# Mutating an antibody against the acidic loop of a DUF1877 protein

A glutamate in a short loop, just ahead of a helix that begins with a phenylalanine and more glutamates, marked this site on a bacterial DUF1877 family protein. The binder was an antibody Fv, and a script chose its mutations. Every structure and binding outcome here came from computation rather than experiment.

Target sequence: MGILTNIVAAEEDEIAAIGESLRPVDEWSGIERRGIDTAKIATLHCLLTGDEFEEAIGAYEPVYVADEGAVVLRIADEVMERLATLDEDALDLVAGELAATEEYELEQWDAEDVQALVMDLADLARLADSQGQSLFVWMHPLLT

Starting antibody: VH: QVQLQESGPGLVKPSETLSLTCTVSGYSITDDLKWNWIRQPFGKGLEWMGYINLDGKTYFNPSLKNRVTISRDTSKNQFSLKLSSVTAADTAVYYCARKPLFNAGLYWGQGTTVTVSS VL: DIQMTQSPSSLSASVGDRVTITCRASQDIYNFLNWYQQKPGKAPKLLIYYAKKLESGVPSRFSGSGSGTDYTFTISSLQPEDIATYFCQQRYSRNYTFGGGTKLEIK

Numbering is sequential along each chain. Antibody residues are labelled heavy or light, and all others belong to the target.

In the starting model that glutamate, Glu52, formed salt bridges with heavy Lys34 and light Arg91 and a hydrogen bond with light Tyr96. Light Phe32 and light Tyr92 rested against neighbouring Phe53, while heavy Phe102 lay on Cys46 and Leu47. Each round began from the template, the best design up to that point.

## Round 1: heavy Asn53His; light Tyr92Arg, Ser93His, Arg94His

Following these four mutations, the antibody was predicted to bind much less tightly. Light Tyr92 had covered Phe53 and Glu54, light Ser93 had hydrogen-bonded to Glu54, and light Arg94 had leaned on Glu55. Heavy Asn53 had only grazed the target. The variant could not be placed reliably, so disruption of that CDR-L3 stretch was just a plausible cause.

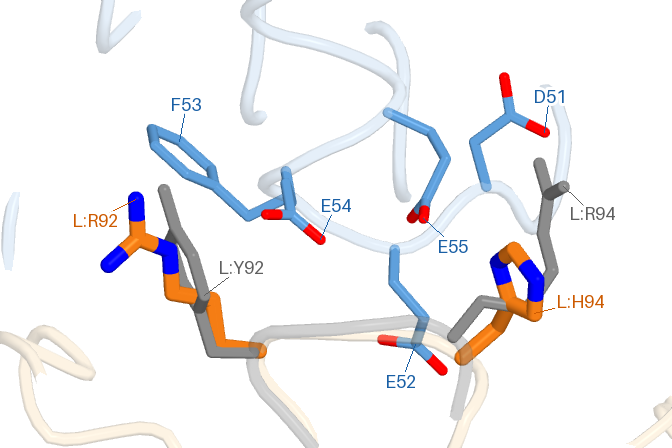
Light Tyr92Arg and Arg94His are overlaid on the template pose near target Asp51 to Glu55, with old side chains gray, new ones orange and target residues blue. Throughout, dashed lines are the polar contacts of just the one model drawn; the description keeps to bonds found in a majority of the models.

## Round 2: heavy Leu101Arg

With heavy Leu101Arg, predicted engagement was severely impaired. The leucine, in CDR-H3, had merely brushed Glu97, and the mutant had no dependable pose. Arginine near a glutamate might look attractive, but the contacts did not explain the loss.

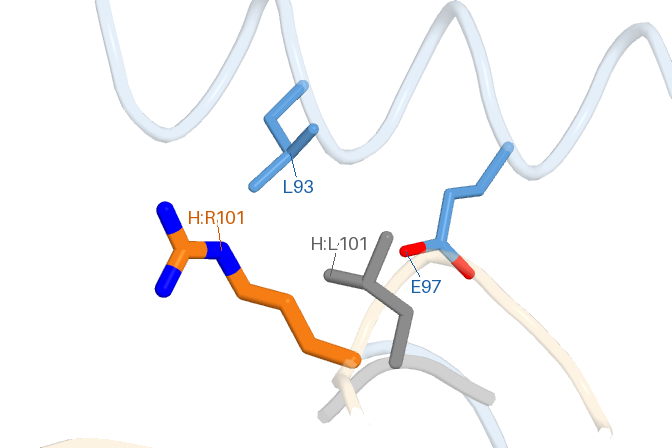
Heavy Leu101Arg is overlaid on the template pose beside target Leu93 and Glu97.

## Round 3: heavy Lys99Gln, Leu101Lys; light Tyr30Phe, Lys53Asn

Per the model, this set probably impaired recognition greatly. It removed light Lys53, which had paired with Glu105, and the charge of heavy Lys99 near Glu52. Light Tyr30 had made only glancing contact with Glu102. A cation again occupied heavy position 101, but no trustworthy pose emerged and no single mutation could be blamed.

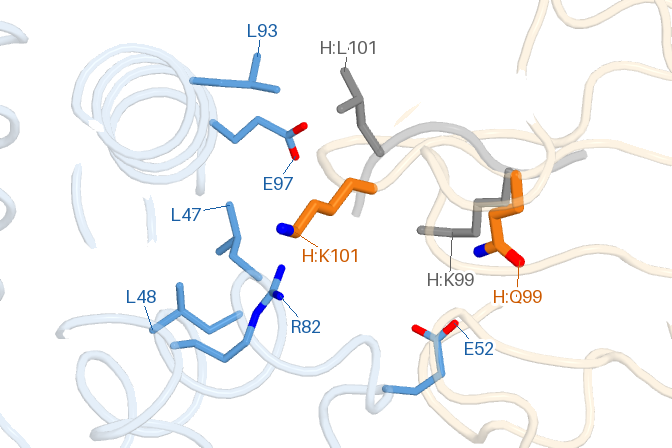
Heavy Leu101Lys and Lys99Gln are overlaid on the template pose among target Leu47, Glu52, Arg82 and Glu97.

## Round 4: light Phe32Ser

Carrying light Phe32Ser, the antibody was expected to attach less firmly. This CDR-L1 ring had packed against Phe53. The mutant's placement was uncertain, but a small polar serine presumably could not replace that aromatic contact. The starting design remained the template.

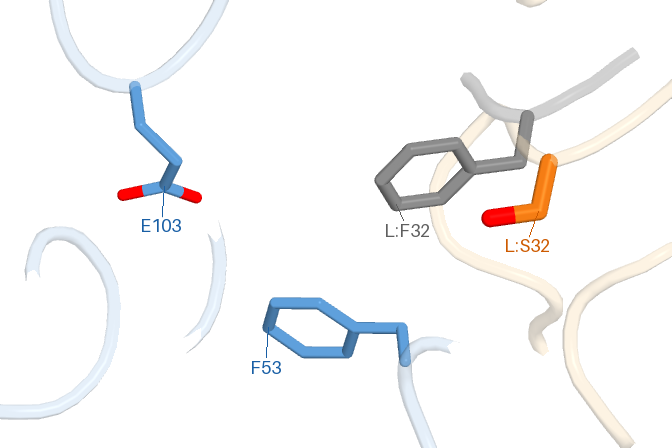
Light Phe32Ser is shown with target Phe53 and Glu103.

## Round 5: heavy Leu54Tyr, Lys99Arg; light Tyr30Ser, Tyr92Phe

After these mutations, the antibody was predicted to bind more tightly, and all four entered the template. Heavy Leu54 had lacked a stable partner, whereas tyrosine packed against Arg82 and hydrogen-bonded to it. Heavy Arg99, with its longer reach and broad guanidinium group, made a salt bridge to Glu52 and a hydrogen bond to the Gly50 backbone.

Light Phe92 kept the ring packing and the backbone bond to Glu54, adding a backbone bond to Phe53. Light Ser30 sat free of the target. The new heavy-chain contacts offered a likely explanation, although this round isolated none of them.

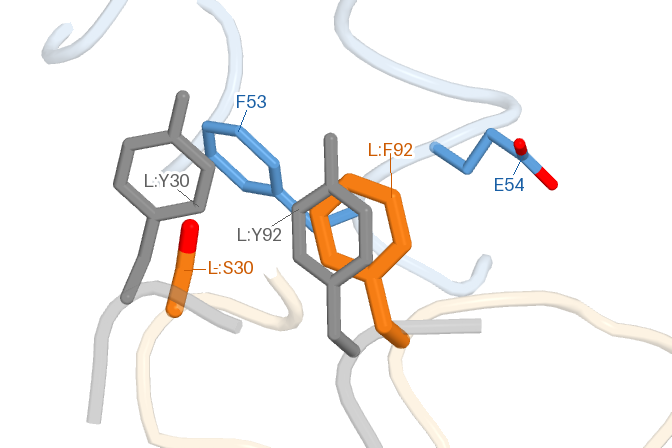
Light Tyr92Phe and Tyr30Ser are shown with target Phe53 and Glu54.

## Round 6: light Tyr96Arg

Once the antibody took on light Tyr96Arg, its modelled engagement fell sharply. The tyrosine had both lain against Glu52 and hydrogen-bonded to it. No convincing pose was found with arginine, which may have crowded another positive charge in among the basic side chains already around that glutamate.

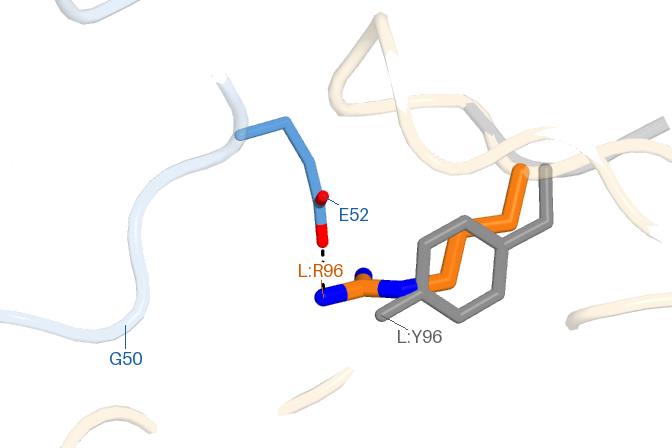
Light Tyr96Arg is shown with target Gly50 and Glu52.

## Round 7: heavy Leu101Arg

According to the model, heavy Leu101Arg probably damaged recognition badly on this template too. Here the leucine had just skimmed Leu93, and the mutant again could not be positioned with confidence. A long charged side chain may have been hard to accommodate beside the target's leucines and Arg82.

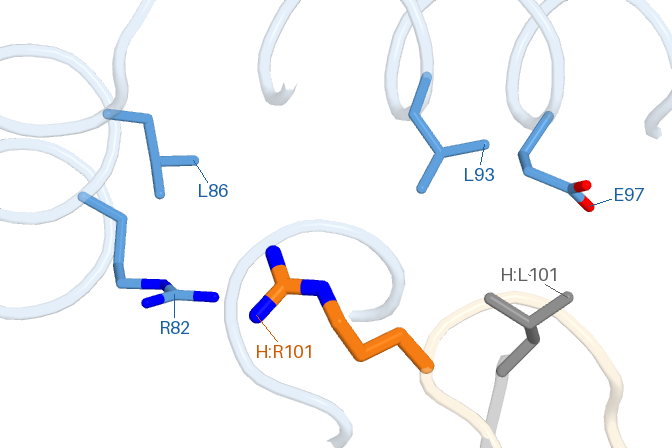
Heavy Leu101Arg is overlaid on the template pose near target Arg82, Leu86, Leu93 and Glu97.

## Round 8: heavy Arg99Pro

Bearing heavy Arg99Pro, the antibody was expected to attach about as firmly as the template, which kept its arginine. Proline gave up both the Glu52 salt bridge and the Gly50 hydrogen bond. Those contacts thus appeared dispensable, perhaps because Glu52 had other partners, and heavy Arg99 was unlikely to explain the gain in round 5.

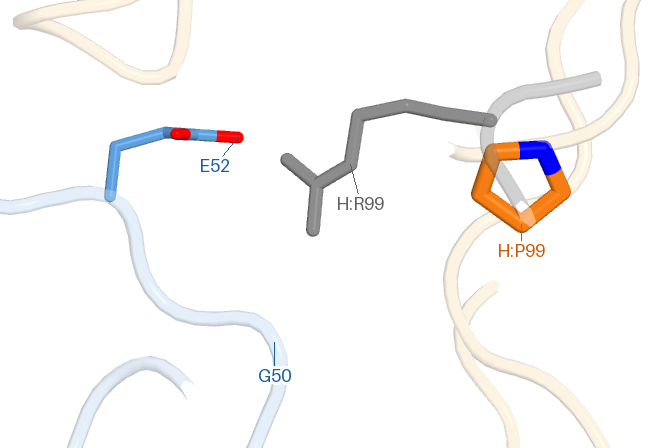
Heavy Arg99Pro is shown with target Gly50 and Glu52.

## Round 9: light Tyr50Asp

Following light Tyr50Asp, predicted binding was tighter, and the mutation was carried forward. The CDR-L2 tyrosine had rested on Glu102, while aspartate made no lasting contact. Elsewhere, heavy Lys34 regained its Glu52 salt bridge, light Arg91 settled against Glu52, and light Ser93 gained a hydrogen bond to Glu55, though heavy Arg99 lost its bond to Gly50. Removing the bulky ring may have let the antibody seat better on the loop.

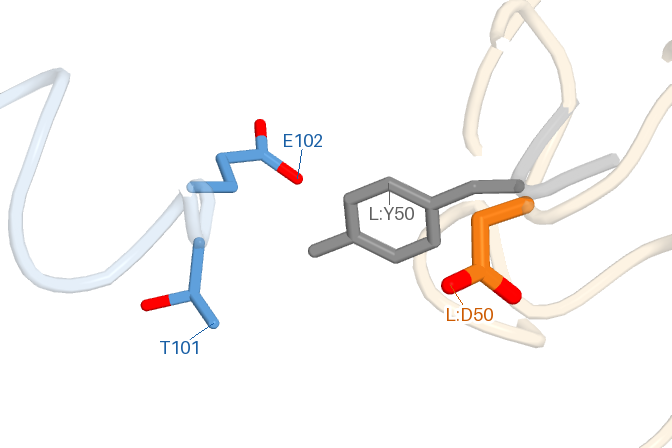
Light Tyr50Asp is shown with target Thr101 and Glu102.

## Round 10: heavy Leu101Met; light Ser30Pro, Phe92Trp, Arg94Pro

With these substitutions, computed engagement was heavily impaired. Heavy Met101 gained packing against Leu47 and Leu48, and light Pro30 stayed peripheral. However, light Trp92 lost the backbone bond to Phe53, and light Pro94, having no amide hydrogen, lost the one to Glu55. The pose shifted, heavy Lys34 lost its Glu52 salt bridge, and light Ser93 its Glu55 bond. Distortion of CDR-L3 seemed a reasonable reading.

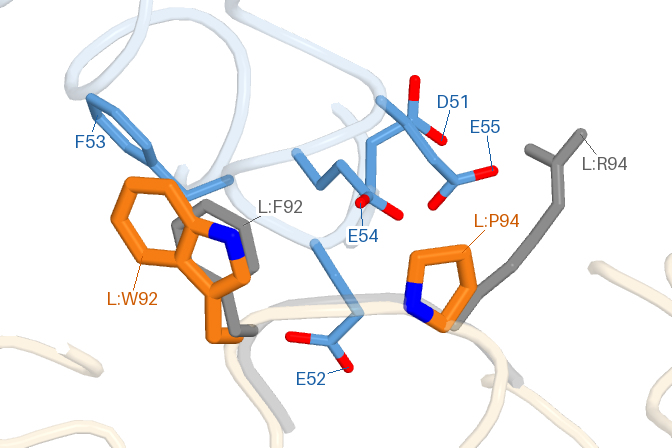
Light Phe92Trp and Arg94Pro are shown along target Asp51 to Glu55.

## Round 11: heavy Asn53Asp, Phe102Asp; light Arg94Tyr, Tyr96Ile

Per the model, this combination probably impaired recognition. In the template, heavy Phe102 had nestled among Leu47, Leu93, Val94 and Glu97, a largely hydrophobic patch ill suited to a carboxylate. Neither new heavy-chain aspartate held a contact, and light Ile96 let go of Glu52. The antibody adopted a different pose with light Tyr94 on Thr85, possibly because it had lost its anchors.

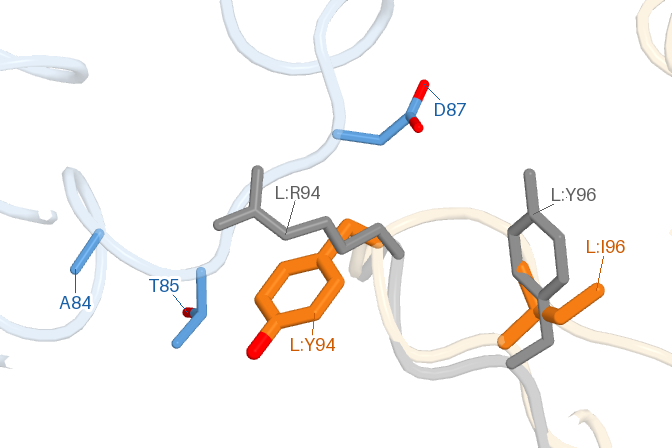
Light Arg94Tyr and Tyr96Ile are shown with target Ala84, Thr85 and Asp87, with the template overlaid on the new pose.

## Round 12: heavy Thr30Ile, Tyr54Ile, Arg99Lys; light Phe92Tyr

Carrying these four, the antibody was expected to hold on less firmly. Heavy Tyr54 had by now been lying against Thr49 and Arg82 and hydrogen-bonding to Glu78, and isoleucine did none of this. Heavy Lys99 and light Tyr92 preserved their predecessors' contacts, heavy position 30 stayed uninvolved, and light Lys53 gained a bond to the Ala100 backbone. That left the loss of heavy Tyr54 as the likeliest cause, though it was not tested alone.

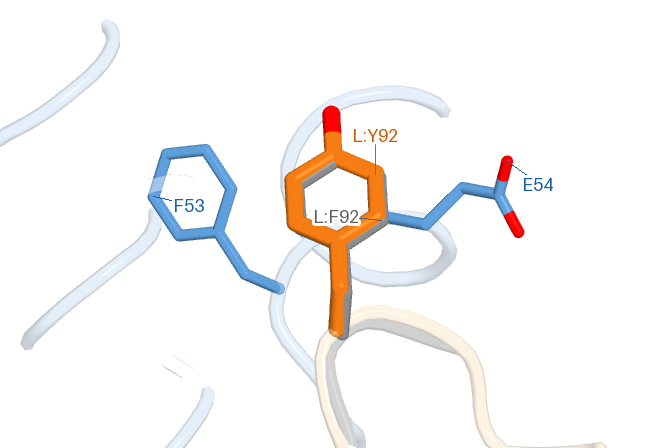
Light Phe92Tyr is shown with target Phe53 and Glu54.

## Round 13: heavy Asn53Asp, Phe102Ile; light Phe32Met, Arg94Leu

After these changes, predicted binding was far weaker. Heavy Ile102, although hydrophobic, did not retain the ring's patch, and heavy Asp53 found no partner. The pose slid: light Met32 left Phe53 for Asp89 and Ala90, and light Leu94 left Glu55 for Thr85 and Asp87. Hydrogen bonds from heavy Tyr54 to Glu78 and light Asn31 to Glu102 also disappeared. The aromatic rings may have helped keep the antibody in register.

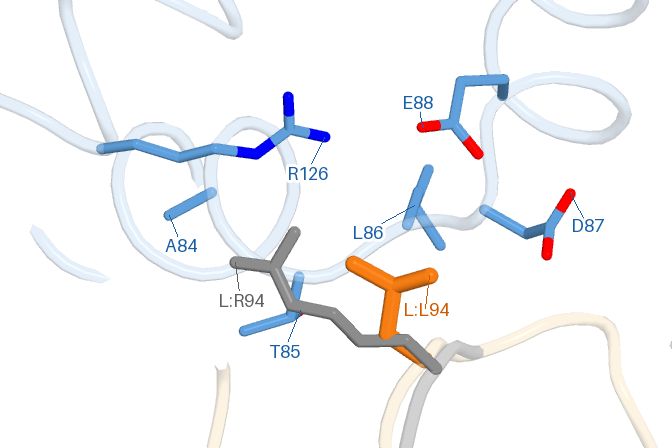
Light Arg94Leu is shown near target Thr85 and Asp87, with the template overlaid on the new pose.

## Round 14: heavy Tyr51Phe, Leu101Met; light Phe92Ile, Tyr96Gly

When the antibody took on this set, modelled engagement was greatly reduced. Both heavy-chain positions had only marginal contacts to lose. Light Ile92 kept the backbone bonds to Phe53 and Glu54 but not the packing, and light Gly96 had no side chain to offer Glu52. Light Arg91 also stopped packing against Glu52, and light Ser93 lost its bonds to Glu54 and Glu55, suggesting that the rings had supported their neighbours too.

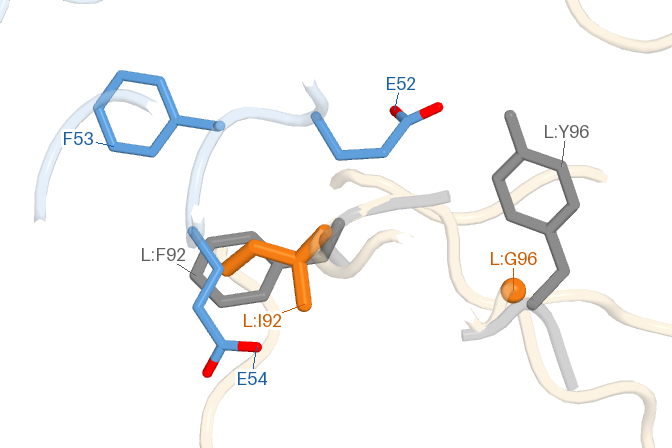
Light Phe92Ile and Tyr96Gly are shown with target Glu52, Phe53 and Glu54.

## Round 15: heavy Tyr54Arg; light Ser30Phe, Ser93Met, Arg94Lys

The model indicated that these mutations probably impaired recognition severely. No credible pose resulted, so any explanation rested on the old contacts. Heavy Arg54 would have brought a positive charge toward Arg82, and light Met93 lacked the hydroxyl suited to bonding Glu54 and Glu55. Light Lys94 conserved the charge near Glu55, while light Phe30 added bulk near Glu102.

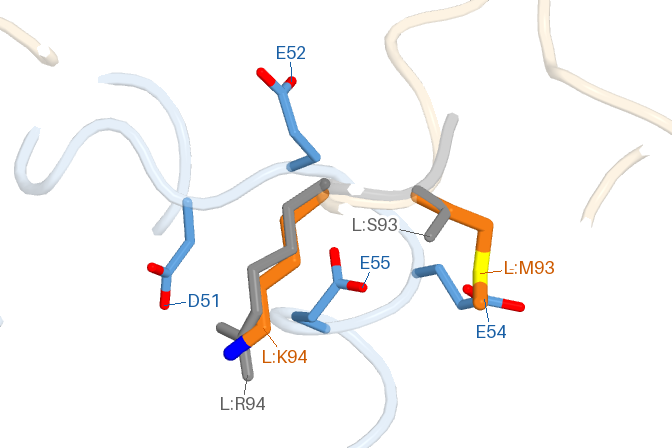
Light Arg94Lys and Ser93Met are overlaid on the template pose beside target Asp51, Glu52, Glu54 and Glu55.

## The resulting antibody

The best design was the round 9 template, combining heavy Leu54Tyr and Lys99Arg with light Tyr30Ser, Tyr50Asp and Tyr92Phe. It was predicted to bind far better than the starting antibody, with moderate confidence in the modelled interface.

Final antibody: VH: QVQLQESGPGLVKPSETLSLTCTVSGYSITDDLKWNWIRQPFGKGLEWMGYINYDGKTYFNPSLKNRVTISRDTSKNQFSLKLSSVTAADTAVYYCARRPLFNAGLYWGQGTTVTVSS VL: DIQMTQSPSSLSASVGDRVTITCRASQDISNFLNWYQQKPGKAPKLLIYDAKKLESGVPSRFSGSGSGTDYTFTISSLQPEDIATYFCQQRFSRNYTFGGGTKLEIK

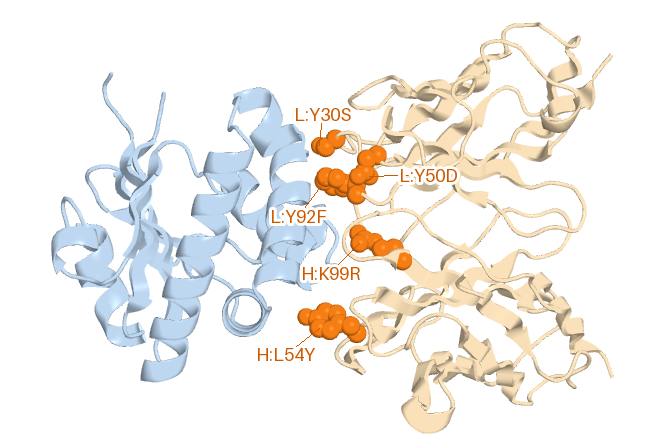
The whole final complex is shown with the target pale blue, the antibody pale orange and the side chains that differ from the start as orange spheres.

## What this target wants

The predictions favored a close grip on the target from Gly50 to Glu55. Around Glu52, that meant basic side chains at heavy 34 and light 91 and a tyrosine at light 96, while the salt bridge from heavy 99 appeared optional. Phe53 was best served by aromatic rings at light 32 and light 92, with phenylalanine or tyrosine making similar contacts at the latter. Light Ser93 and the adjacent CDR-L3 backbone supplied hydrogen bonds to Glu54 and Glu55.

Beyond that stretch, the models favored heavy Phe102 on the Leu47, Leu93 and Val94 patch and heavy Tyr54 by Glu78 and Arg82, though both were varied only alongside other mutations. At light 50, aspartate was preferred to tyrosine despite making no stable contact.

The predictions argued against stripping out the central aromatic rings, remodelling several CDR-L3 residues at once, or adding positive charge simply because the site was acidic. Arginine alone, at either heavy 101 or light 96, sharply weakened predicted binding.